Designing a minibinder for bacterial ribosomal protein uS15

A methionine ringed by positive charge marks this site on uS15, a protein of the bacterial small ribosomal subunit. All structures and binding changes described here are computational predictions, not experimental observations.

Target sequence: MSITPSKKSELISEYRIKEGDTGSAYVQCAILSERIRNLTEHLRIHKKDYHCRRGLMVLVCKRRKRLQYIKNKYGSDLYLDLVKKLGIRDVFH

Starting minibinder, 85 residues: SPGETPDELVARMMRELLDIIRAGADPRESYRRFARRARREVSGMPRAVAEEVSFIINAVGEYVEGARSAEAVISLLEEVAAILE

This is the structural model for those sequences.
């Protein structure tokens, strides 16, 4: 399930910390987390929507790769701040 | 196993990995048996699913070797299991 343009703009504004790749990856993780939340809620109602379930796994994988990139390139402090702000579990320590 | 959907297969694998972590008595042998069987099953999954499942399997292997905490791995397993339940 996609997100609305207004919600996307909101996330971009909220999660932009600085210009450049760090800010872009930070925003991308926030957008992925919102899409994951929306698909998760959809699947609680439509439990047999197997195409949506596969899509959810793809988004989770993409977010994990973005988080790994942030941790590897910009260090644990920025990574930990992001996972805390997004309310997701730290899977790399 | 015959008649098992891909989602049911992944859910079963997550439960089996949770059992390895919780059992405690012989996690290395249990993990080794699981990993041998899982290699074939993972190779038949769609690419993104296979990548995520392989990441989780490797994370449990790191726990078994003492390089990763149980809490982080349990949380990861529970997240994926919740998607599939």
């Amino acid at each position: 399930m996609s997100i609305t343009p207004s919600k996307k703009s909101e996330l971009i504004s909220e999660y932009r910390i600085k210009e450049g790749d760090t800010g872009s990856a930070y925003v991308q993780c926030a957008i992925l987390s919102e899409r994951i939340r929306n698909l998760t809620e959809h699947l609680r109602i439509h439990k047999k929507d197997y195409h949506c379930r596969r899509g959810l796994m793809v988004l989770v994988c993409k977010r994990r790769k973005r988080l790994q990139y942030i941790k590897n390139k910009y260090g644990s402090d920025l990574y930990l701040d992001l996972v805390k702000k997004l309310g997701i579990r730290d899977v790399f320590h | 196993s015959p008649g098992e959907t891909p989602d049911e297969l992944v859910a079963r694998m997550m439960r089996e990995l949770l059992d390895i972590i919780r059992a405690g008595a012989d996690p290395r042998e249990s993990y080794r048996r699981f990993a041998r069987r899982a290699r074939r099953e993972v190779s038949g999954m769609p690419r993104a699913v296979a990548e995520e499942v392989s990441f989780i399997i490797n994370a449990v292997g790191e726990y078994v070797e003492g390089a990763r905490s149980a809490e982080a791995v349990i949380s990861l397993l529970e997240e994926v299991a919740a998607i599939l339940e």

That methionine, target Met57, lies in a helical stretch with Arg53, Arg54, Arg63, Arg64 and Lys65. The target's tail, Arg89 to His93, completes the site, which the binder meets mainly through helices 3 and 4. Each trial mutates the best design so far, called the incumbent, and is compared with it. Mutations always refer to the binder.

Trial 1. The mutations are p.Met14Leu in helix 1 and p.Leu76Arg in helix 4. Met14 has no lasting target contact, while Leu76 rests against target Val91. Carrying both, the modelled complex appears more stable than the starting one, and this variant becomes the incumbent. Leu14 stays off the interface. Arg76 keeps the Val91 contact and adds target Arg64, but brings its positive charge near both that arginine and Arg63. Extra packing may offset the repulsion, or Leu14 may help the fold.

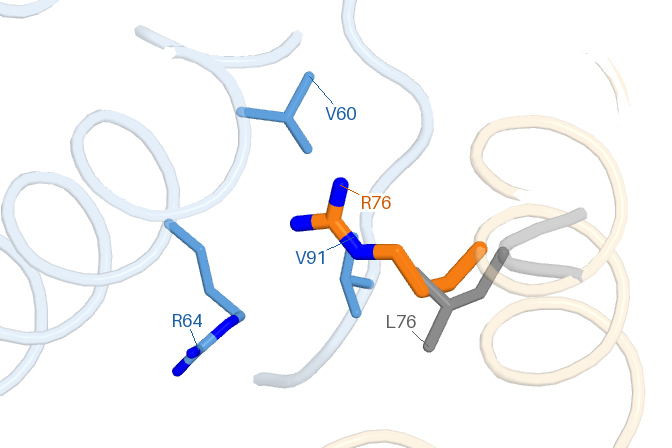
The p.Leu76Arg mutation, with the old side chain gray, the new one orange, and target Val60, Arg64 and Val91 blue. These views use one predicted model apiece and draw its polar contacts as dashes; the text follows the consensus of the predictions, so the two can differ.

Trial 2. In helix 4, p.Ser75Trp and p.Leu84Gln replace residues touching target Arg89 and Arg53, respectively. When the pair is modelled, the complex is greatly destabilized, and the incumbent stays. No reliable binding arrangement emerges. Tryptophan may crowd the target's tail, or glutamine may pack less well than leucine.

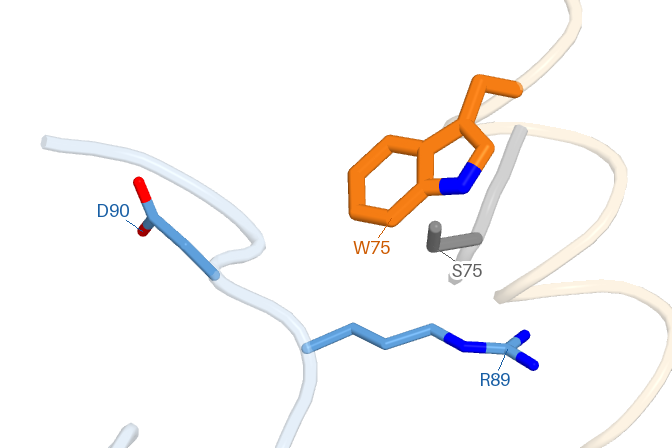
The p.Ser75Trp mutation overlaid on the incumbent's pose, beside target Arg89 and Asp90.

Trial 3. The mutation p.Ile56Thr changes a helix 3 residue with no consistent target contact. In this variant, predicted recognition of the target is far poorer than in the incumbent, which is retained. The binder cannot be placed with confidence, so contacts offer no explanation. A smaller, polar side chain may disturb this incumbent's internal packing.

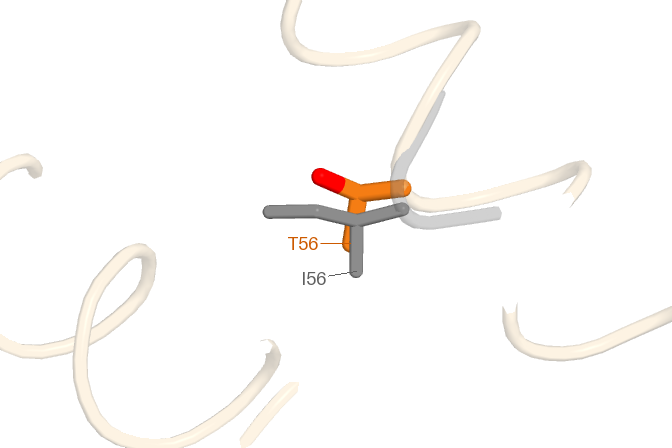
The p.Ile56Thr mutation overlaid on the incumbent's pose, with no target residue near enough to draw.

Trial 4. Here p.Asp19Glu alters a helix 1 residue outside the interface, and p.Arg76Leu removes the arginine lying against target Arg64 and Val91. If both are applied, binding is expected to go down, so neither is kept. Leu76 touches only Val91. Binder Ala72, Ser75 and Glu79 gain contacts with target His93, Arg89 and Arg64, respectively, while binder Glu52 loses its packing against Arg64 and Val80 leaves Met57. The lost packing may outweigh the gains, but neither mutation can be blamed alone.

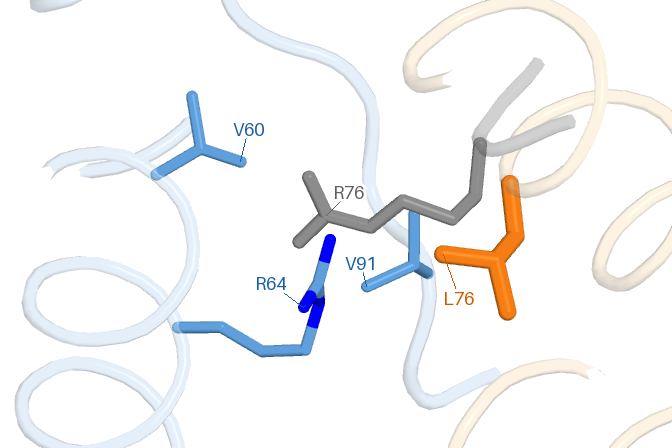
The p.Arg76Leu mutation with target Val60, Arg64 and Val91.

Trial 5. In helix 3, p.Phe55Glu replaces a ring nestled against target Arg64, Val91 and Phe92. For this variant, computed affinity declines sharply, and the incumbent stands. The model finds no dependable pose. Although an acid might seem suited to a basic target, this spot probably needs a broad nonpolar surface to cover the valine, the phenylalanine and the arginine's hydrocarbon stem.

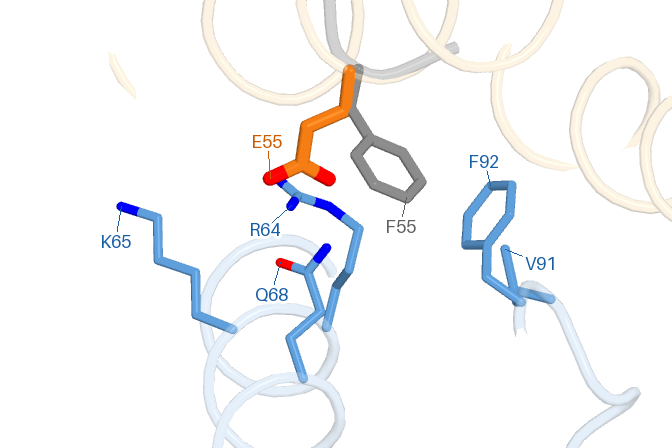
The p.Phe55Glu mutation overlaid on the incumbent's pose, near target Arg64, Val91 and Phe92.

Trial 6. The binder is altered by p.Glu51Asp, shortening the helix 3 acid that forms a salt bridge with target Lys65. Its predicted grip stays about as it was, and the incumbent is not replaced. Asp51 preserves the bridge and also packs against the lysine, while binder Glu78 loses a bridge to target Arg89. Either acid seems able to reach Lys65.

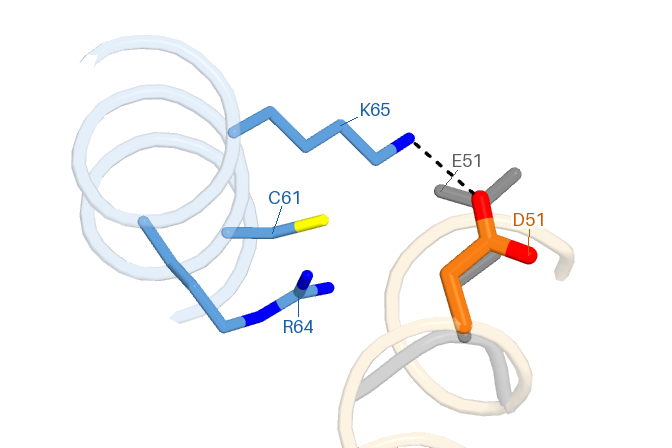
The p.Glu51Asp mutation with target Cys61, Arg64 and Lys65.

Trial 7. Now p.Glu51Asp accompanies p.Phe55Met, changing both the partner of target Lys65 and the ring against target Arg64, Val91 and Phe92. Carrying these mutations, the modelled complex appears much less stable than the incumbent's, and they are dropped. Its geometry is uncertain. Since Asp51 alone makes little difference, Met55 is the likelier cause: a flexible chain, even a hydrophobic one, may substitute poorly for a flat ring.

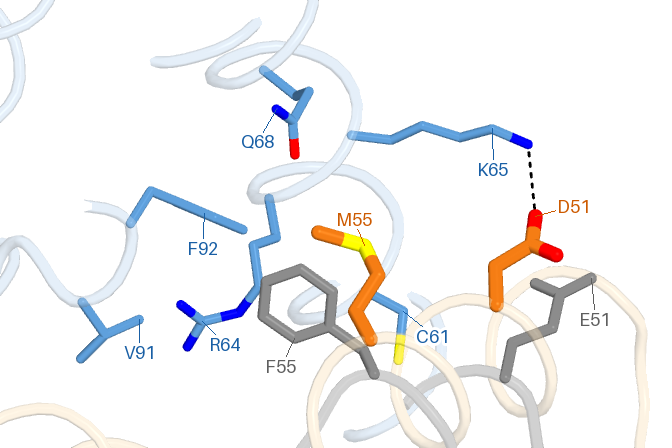
The p.Phe55Met and p.Glu51Asp mutations near target Arg64, Lys65, Val91 and Phe92.

Trial 8. The pair p.Glu51Phe and p.Phe55Asn removes the acid facing target Lys65 and the ring beside target Phe92. When it is modelled, the complex is strongly destabilized, leaving the incumbent in place. No trustworthy contacts can be assigned. A ring at position 51 apparently cannot make up for losing both a salt bridge and the ring one helical turn away.

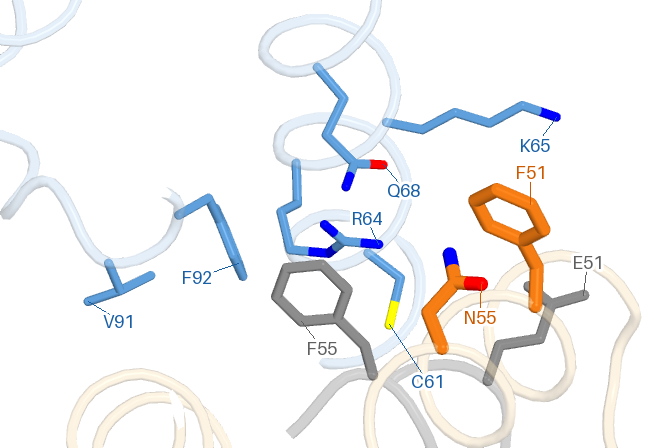
The p.Phe55Asn and p.Glu51Phe mutations near target Arg64, Lys65, Val91 and Phe92.

Trial 9. The helix 3 mutations are p.Glu52Tyr and p.Phe55Leu. Glu52 lies against target Met57 and forms a salt bridge with target Arg64, which Phe55 also touches. In this variant, predicted recognition is poorer than in the incumbent, so it is set aside. The binder shifts: Tyr52 meets target Met57 and Val60 without the bridge, and Leu55 keeps Arg64 and Phe92 but loses Val91. Binder Ala59 picks up that valine and Leu84 gains a backbone hydrogen bond, while Ala48, Val49 and Ser75 lose their contacts. The missing bridge and altered packing may both contribute.

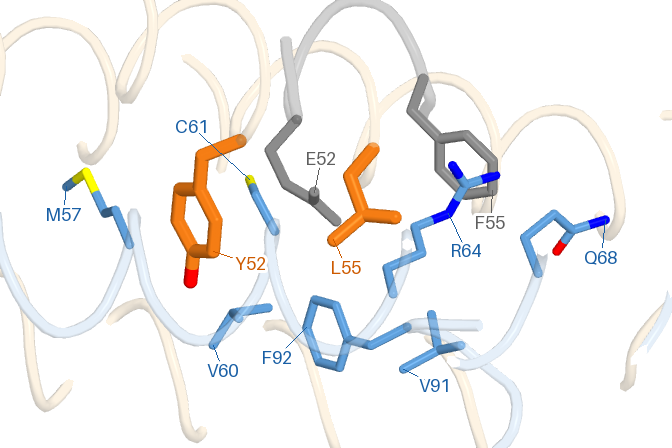
The p.Glu52Tyr and p.Phe55Leu mutations near target Met57, Val60, Arg64, Val91 and Phe92.

Trial 10. In helix 4, p.Glu79Gln neutralizes the acid paired with target Arg63. If it is applied, binding is predicted to fall, and Glu79 is retained. The resulting pose is unreliable. Because glutamine is nearly the same size as glutamate, the lost charge is the probable reason, especially with binder Arg76 also near Arg63.

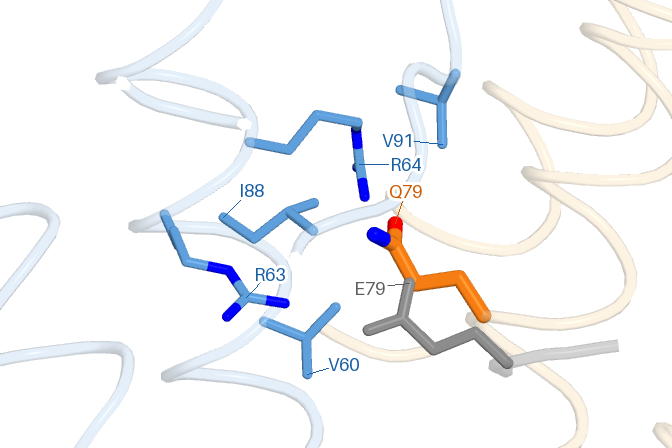
The p.Glu79Gln mutation near target Val60, Arg63 and Arg64.

Trial 11. The mutations p.Pro46Val and p.Ala48Arg replace a loop proline touching target Arg54 and a helix 3 alanine touching target Val58. For this variant, predicted affinity declines steeply, and both are discarded. No clear binding mode remains. Arginine may be too large and too positive here, or the loop may need proline's rigidity.

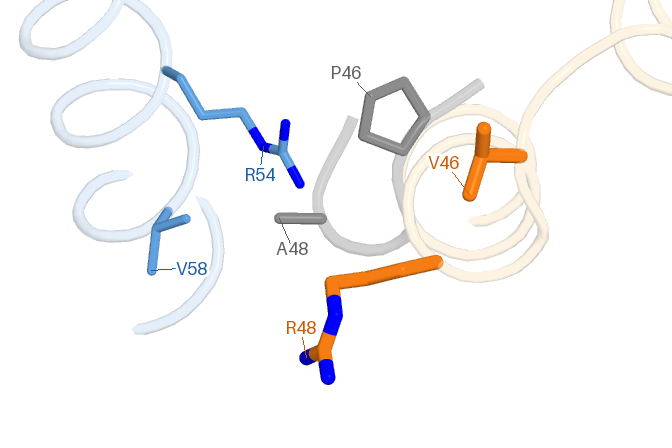
The p.Ala48Arg and p.Pro46Val mutations overlaid on the incumbent's pose, beside target Arg54 and Val58.

Trial 12. The binder is altered by p.Glu52Asp and p.Phe55Gln, at two positions that press against target Arg64. Its modelled grip is greatly loosened, so the incumbent continues. The new contacts cannot be established. Aspartate may fall short of the arginine, and glutamine probably cannot reproduce the ring's nonpolar packing, but their effects are not separated.

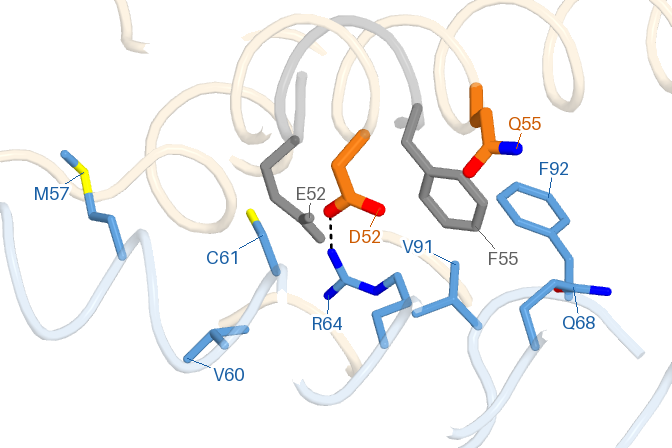
The p.Glu52Asp and p.Phe55Gln mutations near target Met57, Arg64, Val91 and Phe92.

Trial 13. Combining p.Phe55Glu with p.Leu84Gln replaces the ring at target Arg64, Val91 and Phe92 and the leucine at target Arg53. Carrying both, the computed complex appears far less stable than the incumbent's, and neither is adopted. It has no well-defined pose. Glu55 alone brings a large loss, so this says little about Gln84.

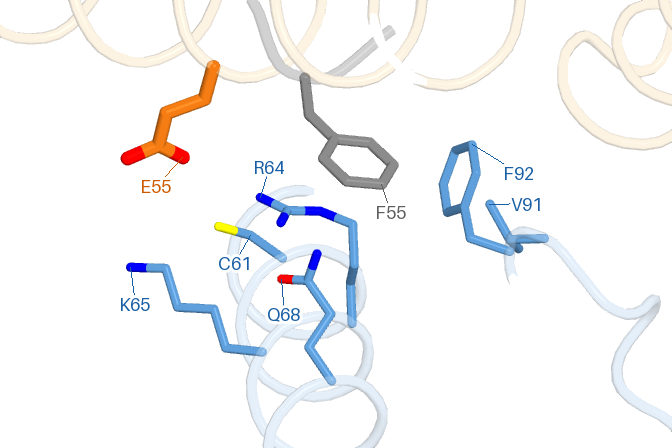
The p.Phe55Glu mutation overlaid on the incumbent's pose, near target Cys61, Arg64, Val91 and Phe92.

Trial 14. With p.Glu51Val and p.Phe55Leu, aliphatic residues replace the acid at target Lys65 and the ring beside target Phe92. When they are modelled, the complex is severely destabilized, and the incumbent holds. The binder's placement is doubtful. Leu55 accompanies a milder loss in trial 9, which suggests that removing the Lys65 bridge matters, although the variants also differ at position 52.

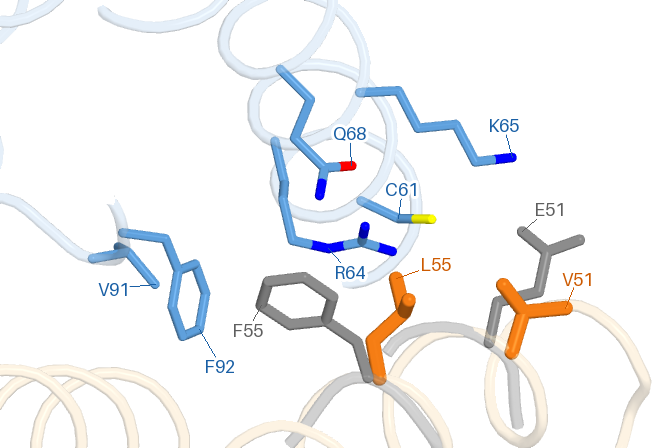
The p.Phe55Leu and p.Glu51Val mutations overlaid on the incumbent's pose, near target Arg64, Lys65 and Phe92.

Trial 15. Here p.Phe34Ile changes a helix 2 residue with no persistent target contact, while p.Arg76Leu again removes the arginine against target Arg64 and Val91. In this variant, predicted recognition is improved, making it the new incumbent. Leu76 touches Val91 without placing like charges together. Binder Ala48, Val49 and Glu52 gain contacts with target Cys61, Arg54 and Val60, respectively, while binder Asp7 and Leu84 let go of Arg53. Relief of repulsion is unlikely to be the whole story, because the same reversion accompanies a loss in trial 4. Ile34 may adjust how the binder's helices sit together.

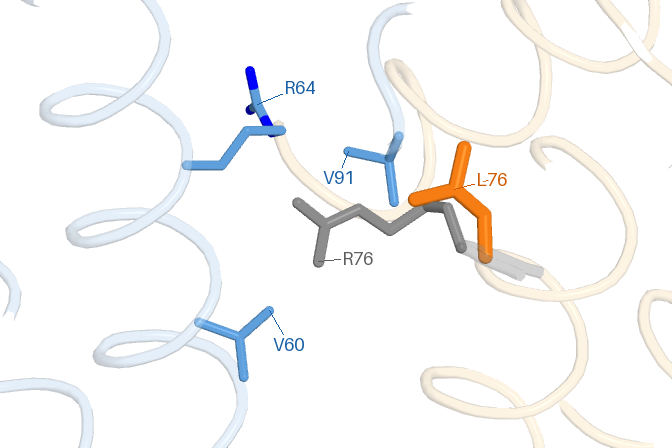
The p.Arg76Leu mutation beside target Val60, Arg64 and Val91.

Trial 16. The mutation p.Ile56Thr returns, at a helix 3 position that still makes no regular target contact. If it is applied to this incumbent, binding is predicted to go up, and it is carried forward. Thr56 also stays off the target, and binder Val49 loses its contact with target Arg54, so the interface does not explain the gain. The contrast with trial 3 suggests that Ile34, Leu76 or both change how the fold accommodates threonine.

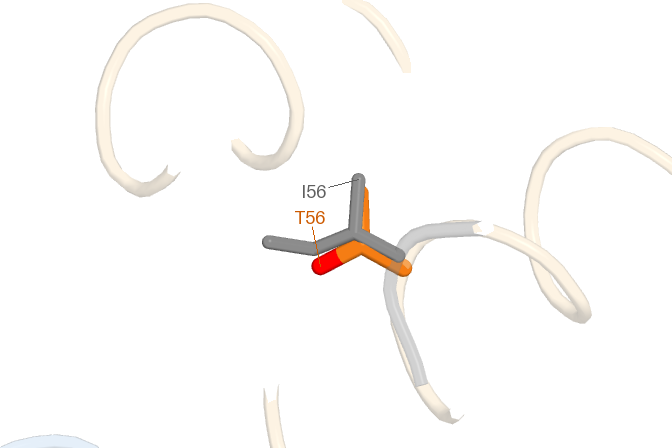
The p.Ile56Thr mutation, with no target residue near enough to draw.

The best design overall is: SPGETPDELVARMLRELLDIIRAGADPRESYRRIARRARREVSGMPRAVAEEVSFTINAVGEYVEGARSAEAVISLLEEVAAILE

It carries p.Met14Leu, p.Phe34Ile and p.Ile56Thr, with position 76 back to leucine. It is predicted to bind far better than the start, through a confidently modelled interface. None of these three residues steadily touches the target, so they probably act through the binder's shape.

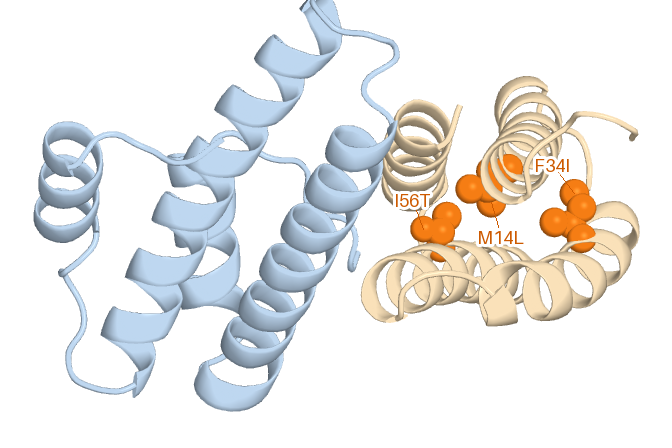
The whole final complex, with the target pale blue, the binder pale orange and side chains that differ from the start as orange spheres.

For this target, the predictions favor nonpolar packing bordered by acids. Binder Phe55 lies against target Arg64 and Phe92, and every variant replacing it fares worse. Binder Val49, Val80, Ile83 and Leu84 surround target Met57, small Ala48 fits against Val58 and Cys61, and Pro46 meets Arg54. Along the target's tail, binder Ala72 and Leu76 cover Val91 and Ser75 touches Arg89, while binder Arg68 and Ser69 supply hydrogen bonds.

The favored acids are binder Glu52 for target Arg64 and either glutamate or aspartate at position 51 for Lys65, with Asp7 and Glu78 pairing with target Arg54 and Arg89. Binder Glu79 is preferred to glutamine where tested, although its bridge is absent from the final model. The predictions discourage neutralizing positions 51, 52 and 79 or adding bulk at 48 and 75, though most of that evidence comes from paired mutations. They also favor exploring residues behind the interface, where a mutation's effect can reverse as the rest of the binder changes.